User: What surface does this 67-residue minibinder cover on its target, a DUF3219 domain-containing protein from Oceanobacillus?

Target: MEIKINGQIFEGKQVELDEIAGKKQIAFSFDVTSETYHDVTTLLYKNDFQVNIPEKSLSFPAVIQEYSTSTTNLYEKGNTSEFYLKVREK

Starting binder: SEEAAVARLAELLHRLQTEELSDAEMDEVFEEVSALHEAYPDSPRVGKLYQQFMEILIKEMVRRQNQ

The predicted pose of the binder on its target:
């Protein structure tokens, strides 16, 4: 599933879209490479997102609810890590 | 130099792990760490410290938001 965050395009896996207490939230996993790691982490630290999900016609402002990674070695070229992200509508 | 960047990153990582930084201090550290990584994008030594740093920074920022 394509998920855009501040114009950056992510291929979301295991996507879960919910509405809790009137606010949307989306949880998904995506691949990060040694080449994309810097841009992804700088985006996440800013923690101020406009989420767009074109195939669901969804657009909403959000912040991080949950964040985790499955590997630690993205400083060697050719490596890929899986990130997990849950964001909630502000 | 790359060696100076590695030393500075290690110092900042130690500070992050041993001190309670304010939100403003975390932002300042983030900007310095990011700039050091951009200056040495092909250095595995800089990249390793950057990754360790960003894993801690992002988790701490999320933790503070959830308080």
């Amino acid at each position: 599933m394509e998920i855009k965050i501040n114009g950056q395009i992510f291929e979301g896996k295991q996507v879960e879209l919910d509405e809790i207490a009137g606010k949307k939230q989306i949880a998904f996993s995506f691949d990060v490479t040694s080449e994309t790691y810097h841009d992804v982490t700088t985006l996440l630290y800013k923690n101020d997102f406009q989420v767009n999900i074109p195939e669901k016609s969804l657009s909403f402002p959000a912040v991080i609810q949950e964040y985790s990674t499955s590997t630690t070695n993205l400083y060697e070229k050719g490596n890929t890590s899986e990130f997990y992200l849950k964001v909630r509508e502000k | 130099s790359e060696e100076a960047a590695v030393a500075r990153l290690a110092e900042l990582l130690h500070r992050l792990q041993t001190e309670e930084l304010s939100d403003a201090e975390m932002d300042e550290v983030f900007e310095e760490v990011s700039a050091l990584h951009e200056a040495y994008p092909d250095s595995p030594r800089v990249g390793k410290l950057y990754q360790q740093f960003m894993e801690i920074l992002i988790k701490e920022m999320v933790r503070r938001q959830n308080q």

Expert: Binder helices 2 and 3 cover the target helix spanning Y37 to K46, a strand around I64 and Y67, and a loop around Y75. All structures and binding effects here are computed estimates, untested by experiment. Each step is compared with the baseline, the best design so far.

User: With D27I in the binder, is binding tightened or loosened?

Expert: Loosened, the prediction suggests. On helix 2, D27 makes hydrogen bonds to target Y45, one involving backbone, whereas isoleucine only grazes it. Binder M26 also loses its bond to Y45, and binder H37 shifts from target H38 to Y75. A polar partner probably suits this tyrosine better, and D27 stays.

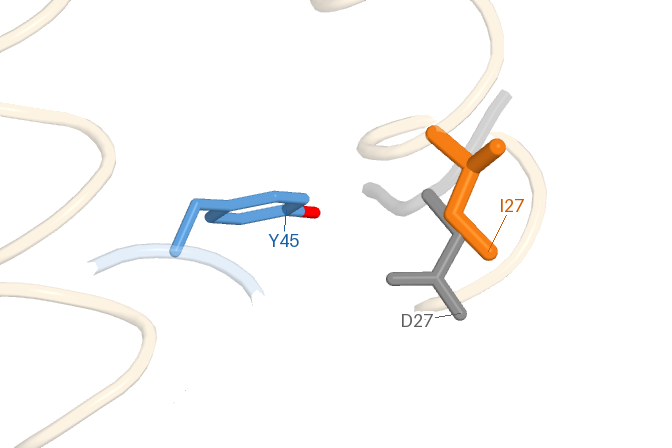
D27I beside target Y45, with the old side chain gray, the new one orange and the target blue. Here and below, any dashes link polar atoms that lie close in one sampled model; the description keeps to bonds found in a majority of the models.

User: Is the D27W/S34Y version a better binder than the baseline?

Expert: No, it is predicted to be poorer. Tryptophan lies against target Y45 and K46, and tyrosine, further along helix 2, against target H38 and T42. They give up the original hydrogen bonds to Y45 and H38. The added packing apparently fails to compensate, though neither swap can be blamed separately.

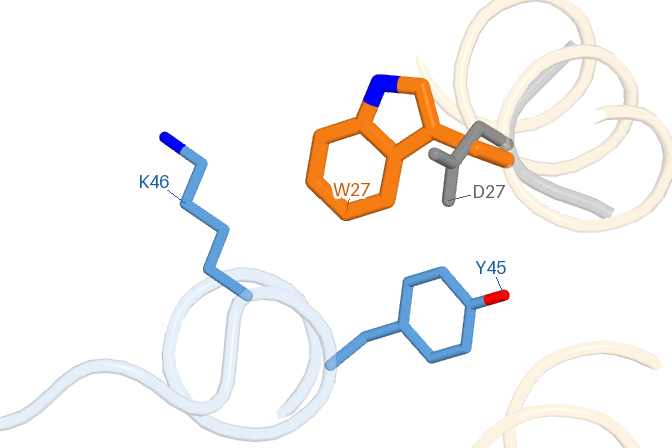
D27W with target Y45 and K46.

User: Does H37V compromise recognition of the target?

Expert: No, predicted recognition improves. On helix 2, H37 both touches and hydrogen-bonds to target H38; valine keeps only the packing, and binder M26 loses its bond to target Y45. Those losses don't explain a gain, although a compact nonpolar group may sit more easily against the histidine ring. H37V joins the baseline.

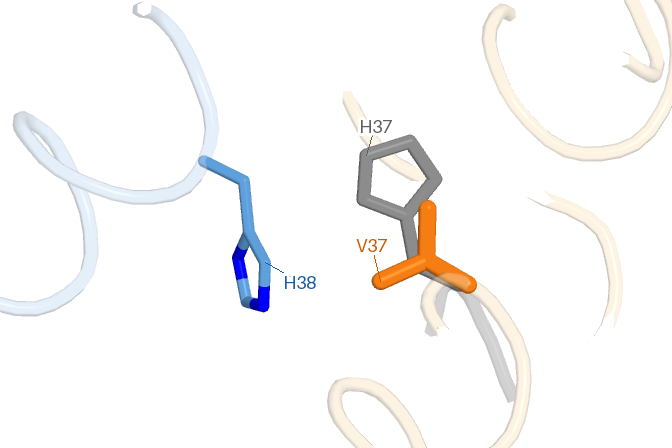
H37V with target H38.

User: Identify the impact of V62W/Q65Y on binding strength.

Expert: Computed binding strength falls sharply. Near the end of helix 3, tryptophan extends valine's contact with target I64 along the strand to Y67. Binder Q65 hydrogen-bonds to target N47 and the I64 backbone, but tyrosine retains only its packing against target V63. Lost bonds or excess bulk could be responsible.

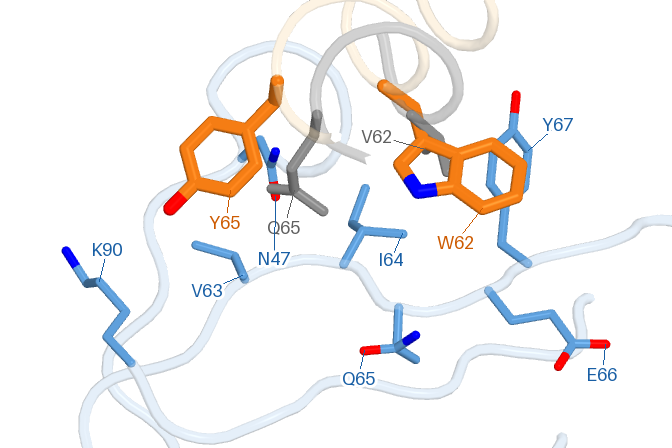
V62W/Q65Y with target N47 and the stretch from V63 to Y67.

User: Classify I58V/Q65M as affinity-enhancing, affinity-reducing or neutral.

Expert: Affinity-reducing, as modelled. On helix 3, I58 nestles among target T41, L44, Y45 and Y67, and the shorter valine no longer reaches T41. Methionine lacks glutamine's hydrogen-bonding amide and merely brushes target N47 and V63. Either loss may matter.

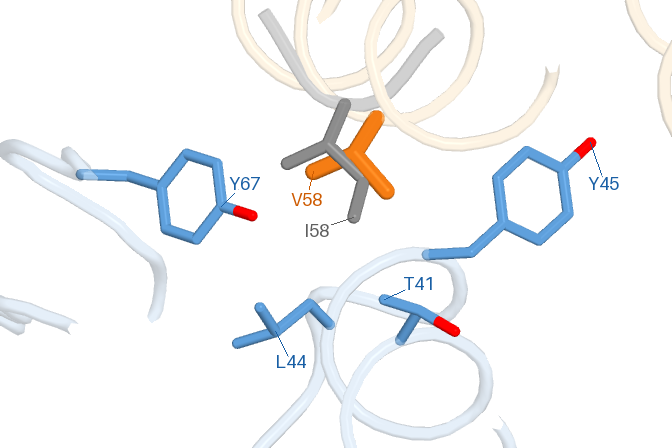
I58V among target T41, L44, Y45 and Y67.

User: Does Y50D tighten or loosen binding?

Expert: Seemingly neither, going by the prediction. On helix 3, Y50 rests against target Y37 and H38 and hydrogen-bonds to H38 and T41. Aspartate keeps just the Y37 contact, so the tyrosine seems more replaceable than its contacts suggest. With no gain, the baseline keeps Y50.

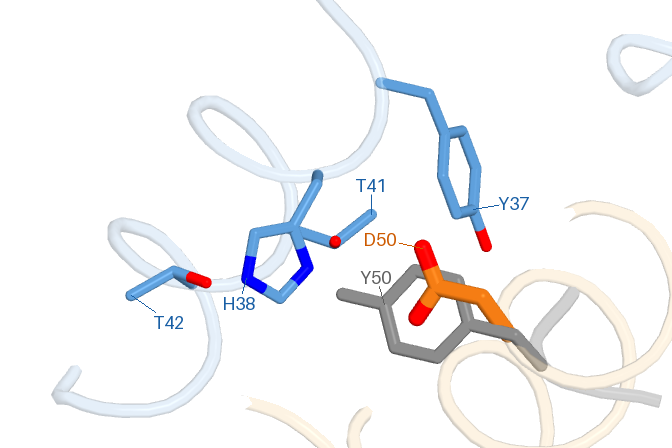
Y50D with target Y37, H38, T41 and T42.

User: Does L57P/N66E make a better binder than the baseline?

Expert: No, a far poorer one is predicted. In the baseline, L57 leans on target Y45, and N66 skims target I64 and Q65. The variant cannot be placed reliably on the target, so its contacts are unknown. Proline lacks the backbone NH that a helix relies on and may disrupt helix 3, but its effect isn't separated from the glutamate's.

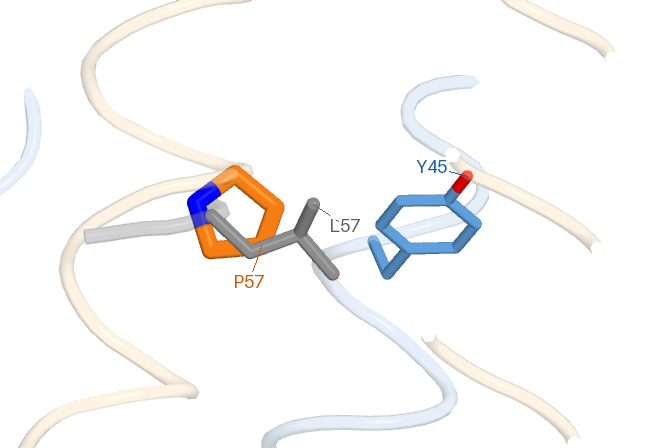
L57P with target Y45.

User: Is recognition compromised by V37Y/M61W?

Expert: Yes, severely, in the prediction. The binder's new Y37 touches target H38, as valine does. On helix 3, M61 spans target Y45 and N47; tryptophan adds a hydrogen bond to Y45 but leaves N47. Binder Q65 also loses hold of target V63 and the I64 backbone, suggesting that the added bulk displaces the helix end.

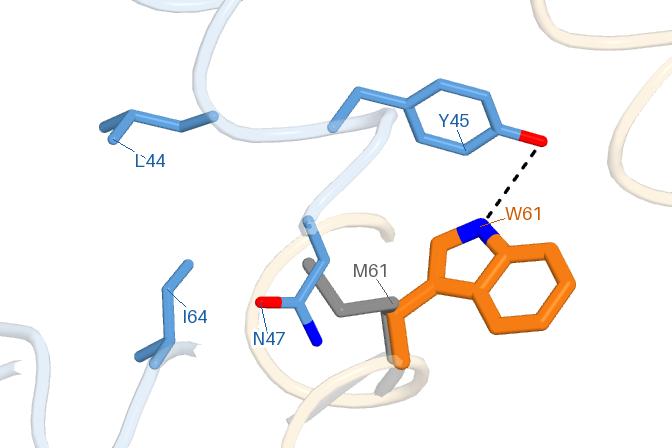
M61W with target L44, Y45, N47 and I64.

User: What is the impact of F30I/Q65T on binding strength?

Expert: Predicted strength drops steeply. On helix 2, F30 covers target T42 and Y45, while isoleucine reaches only Y45. Threonine preserves glutamine's contacts with target N47 and V63 but misses the I64 backbone. Binder D27, V37 and E38 lose contacts too, so the shorter side chains may unsettle both helices.

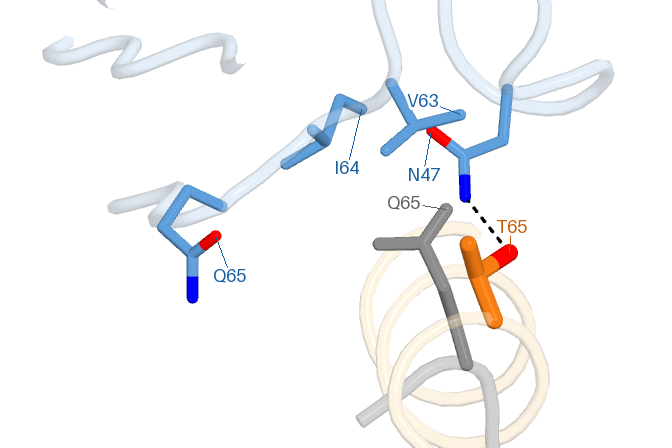
Q65T in the binder, with target N47, V63 and I64.

User: Is Y50D/Q65V affinity-enhancing, affinity-reducing or neutral?

Expert: It is expected to reduce affinity. Aspartate again touches only target Y37, while valine loses glutamine's hydrogen bonds and hardly reaches target N47. Because Y50D alone is about neutral, the loss of binder Q65 is the likely cause.

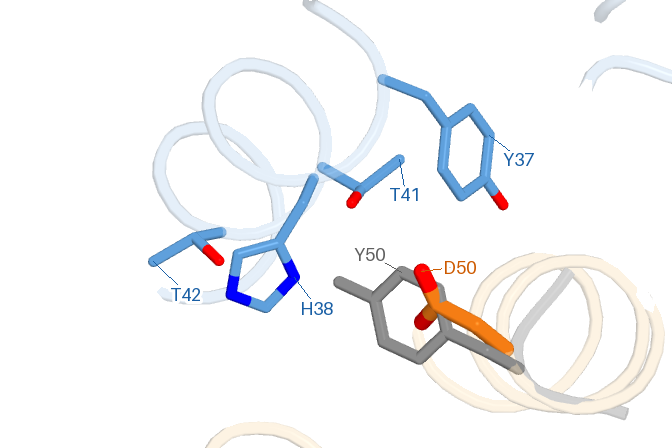
Y50D near target Y37, H38, T41 and T42.

User: With Y50M, is binding tighter or looser?

Expert: Looser, by the look of the model. Methionine lies against target Y37 and T41 and has a backbone hydrogen bond with Y37, but abandons H38 and the bond to T41. Aspartate loses those too without a penalty, so the contacts alone don't explain this. The site may prefer a polar group.

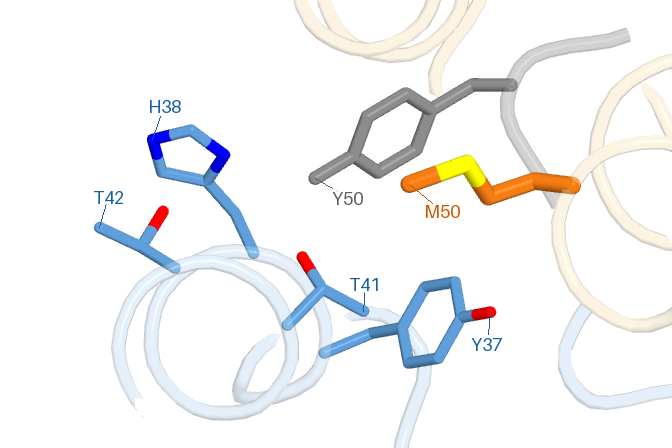
Y50M with target Y37, H38, T41 and T42.

User: Is the F30L/Q65A version a better binder than the baseline?

Expert: No, it is computed to bind less well. Leucine keeps target Y45 but loses T42, and alanine leaves only a faint contact with target N47. Binder D27, V37 and E38 lose the same contacts as with F30I/Q65T. That hints that the F30 ring helps seat helix 2, although both steps also replace binder Q65.

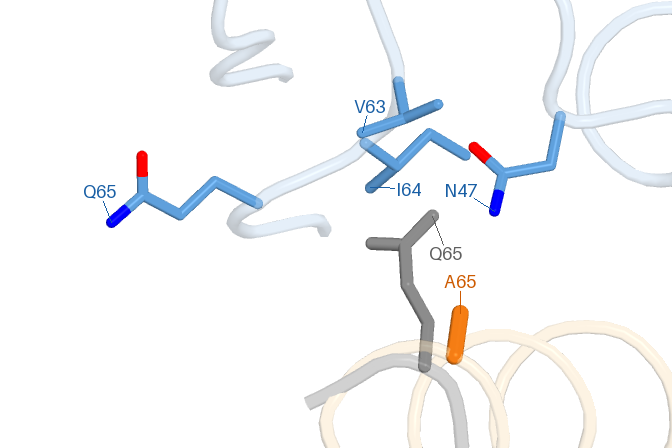
Q65A in the binder, with target N47, V63 and I64.

User: Does P44R/Y50D compromise recognition?

Expert: No, predicted recognition is essentially unaffected. At the start of helix 3, proline scarcely meets target Y75, whereas arginine lies along Y75 and E76 and forms a salt bridge with E76. Aspartate again keeps only target Y37. The salt bridge brings no evident gain, perhaps because water competes for the charges, and neither swap is kept.

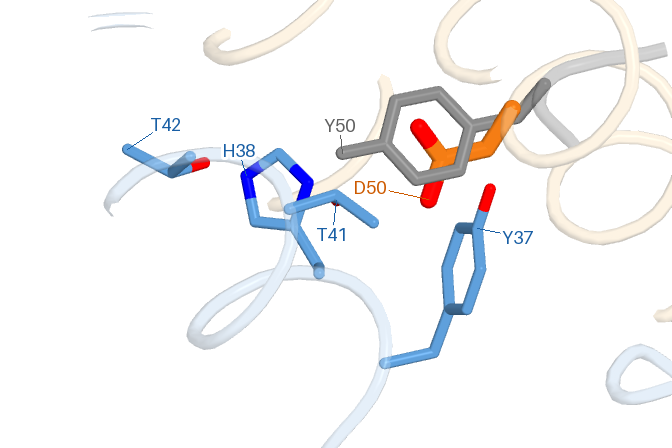
Y50D alongside target Y37, H38, T41 and T42.

User: Identify what S34H does to binding strength.

Expert: Modelled binding strength decreases. In this baseline, S34 only grazes target H38, and histidine adds packing and a hydrogen bond there. However, binder E38 loses its own bond to H38, binder D27 its backbone bond with target Y45, and binder K48 its contact with target Y75. These losses apparently outweigh the gains, which include new contacts with target Y67 and T69.

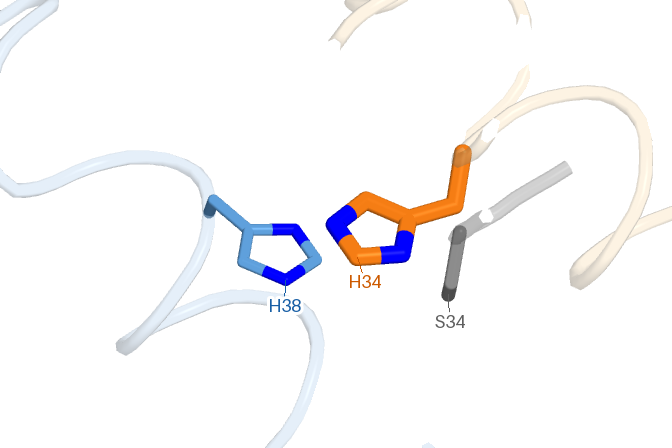
S34H with target H38.

User: How would you classify the effect of I58W/Q65W on affinity?

Expert: Strongly affinity-reducing, according to the prediction. W58 keeps isoleucine's partners, adds target I64 and hydrogen-bonds to target Y67. W65 touches target N47 and I64 without glutamine's hydrogen bonds. Binder V37 and M61 lose target H38 and N47 respectively, so the two large rings may prop the interface apart.

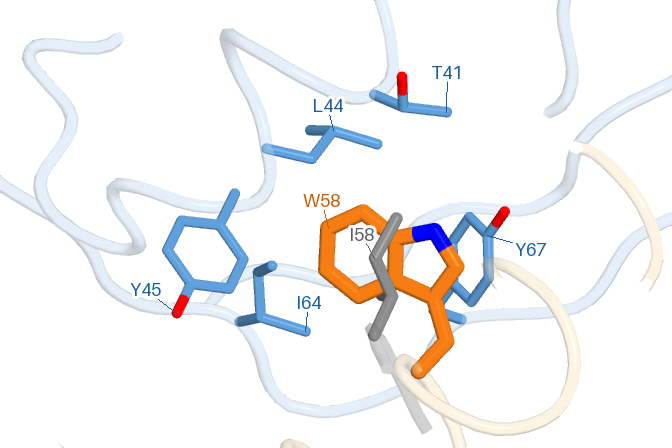
I58W among target T41, L44, Y45, I64 and Y67.

User: Is binding tightened or loosened by M54Y?

Expert: Greatly loosened, in the model. Both side chains meet target T41 from the middle of helix 3. With tyrosine, binder I58 loses T41 while binder Y50 settles against it, and binder E38 and Y50 lose their bonds to target H38. Flexible methionine probably fits a space where a rigid ring disturbs its neighbours.

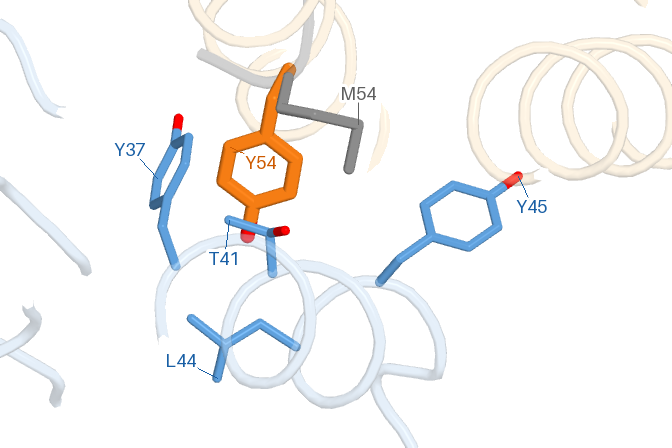
M54Y with target Y37, T41, L44 and Y45.

User: Does S34V/Y50E give a better binder than the baseline?

Expert: Yes, it is predicted to be better. Valine turns serine's glancing contact with target H38 into proper packing. Glutamate gives up tyrosine's bond to target T41 but still touches target Y37 and H38 and hydrogen-bonds to H38, which the shorter aspartate doesn't reach. The pair plausibly fits around that histidine better, though neither swap can take sole credit. Both enter the baseline.

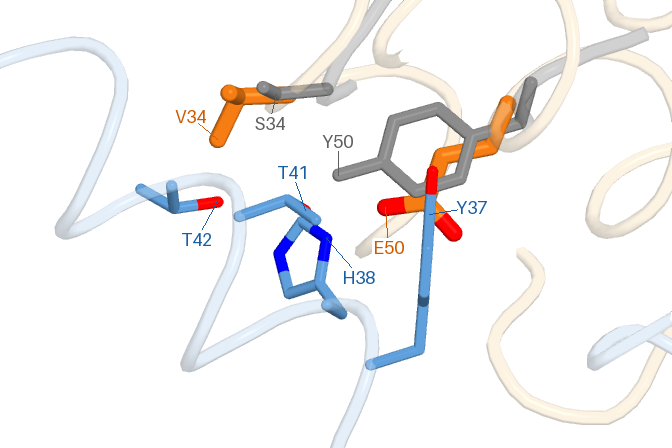
S34V/Y50E with target Y37, H38, T41 and T42.

User: Does H14K/E20P compromise recognition of the target?

Expert: No, computed recognition is about the same. Binder position 14 is in helix 1 and position 20 in a loop, and neither makes lasting contact with the target before or after. That probably explains the tolerance. The baseline is unchanged.

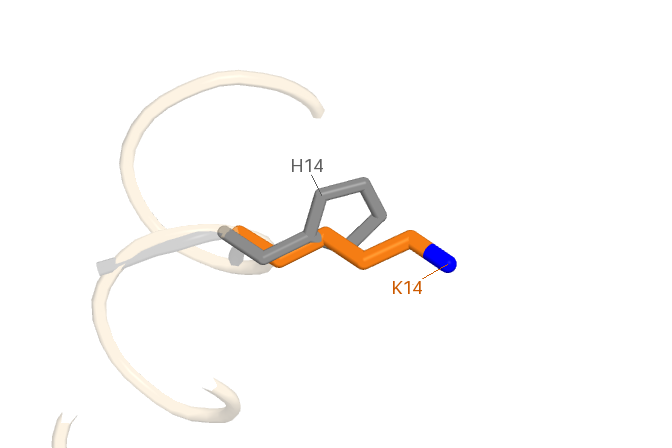
H14K, with no target residue near enough to be drawn.

User: What impact does G47A/F53A have on binding strength?

Expert: Predicted binding strength increases. On helix 3, glycine hardly meets target Y75, while alanine offers a methyl group to rest against it and generally favors a helix more. Binder position 53 has no persistent target contact as either phenylalanine or alanine. The Y75 contact is a plausible cause, but F53A could contribute indirectly. Both swaps are kept.

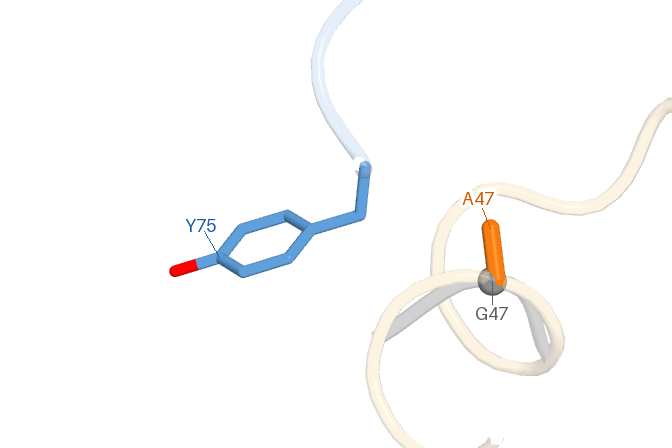
G47A with target Y75.

User: Which design comes out best overall?

Expert: The one carrying S34V/H37V/G47A/Y50E/F53A. It is predicted to bind far better than the starting design, and its interface is modelled with confidence.

Final binder: SEEAAVARLAELLHRLQTEELSDAEMDEVFEEVVALVEAYPDSPRVAKLEQQAMEILIKEMVRRQNQ

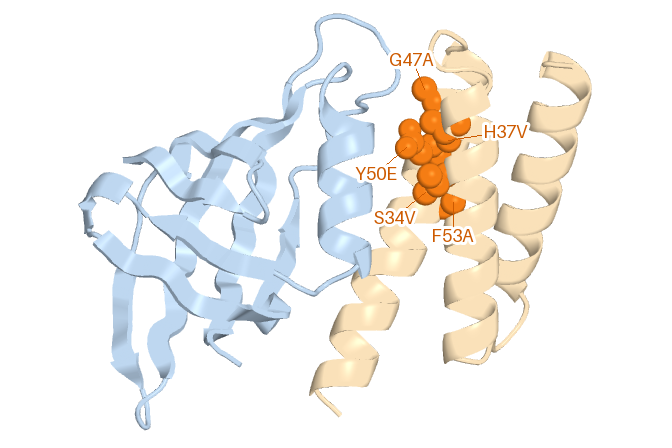
The final complex, with the target pale blue, the binder pale orange and the side chains that differ from the start as orange spheres.

User: What does this target want from a binder?

Expert: Around target H38, the predictions favor compact nonpolar side chains and acidic hydrogen-bond partners: binder V34 and V37 with E38 and E50. At the target's Y75 loop, they favor binder A47, assessed only together with A53. Binder K48 also touches Y75, and binder Q51 bonds to the loop's backbone, though neither is varied.

Along target T41 to Y45, the favored design keeps polar D27, aromatic F30 and the nonpolar M54, L57, I58 and M61. Single swaps support D27 and M54, while evidence for the rest comes from pairs. At the target strand, it keeps binder V62 and Q65, whose amide can bridge target N47 and the I64 backbone. Every variant replacing that glutamine fares worse, always with a second swap present.

The predictions argue against new large rings on the contact face of helix 3, proline in the middle of that helix, methionine at binder position 50 and rings at position 34. They tend to favor modest additions that preserve neighbouring contacts, since a side chain that touches more of the target often comes with losses elsewhere.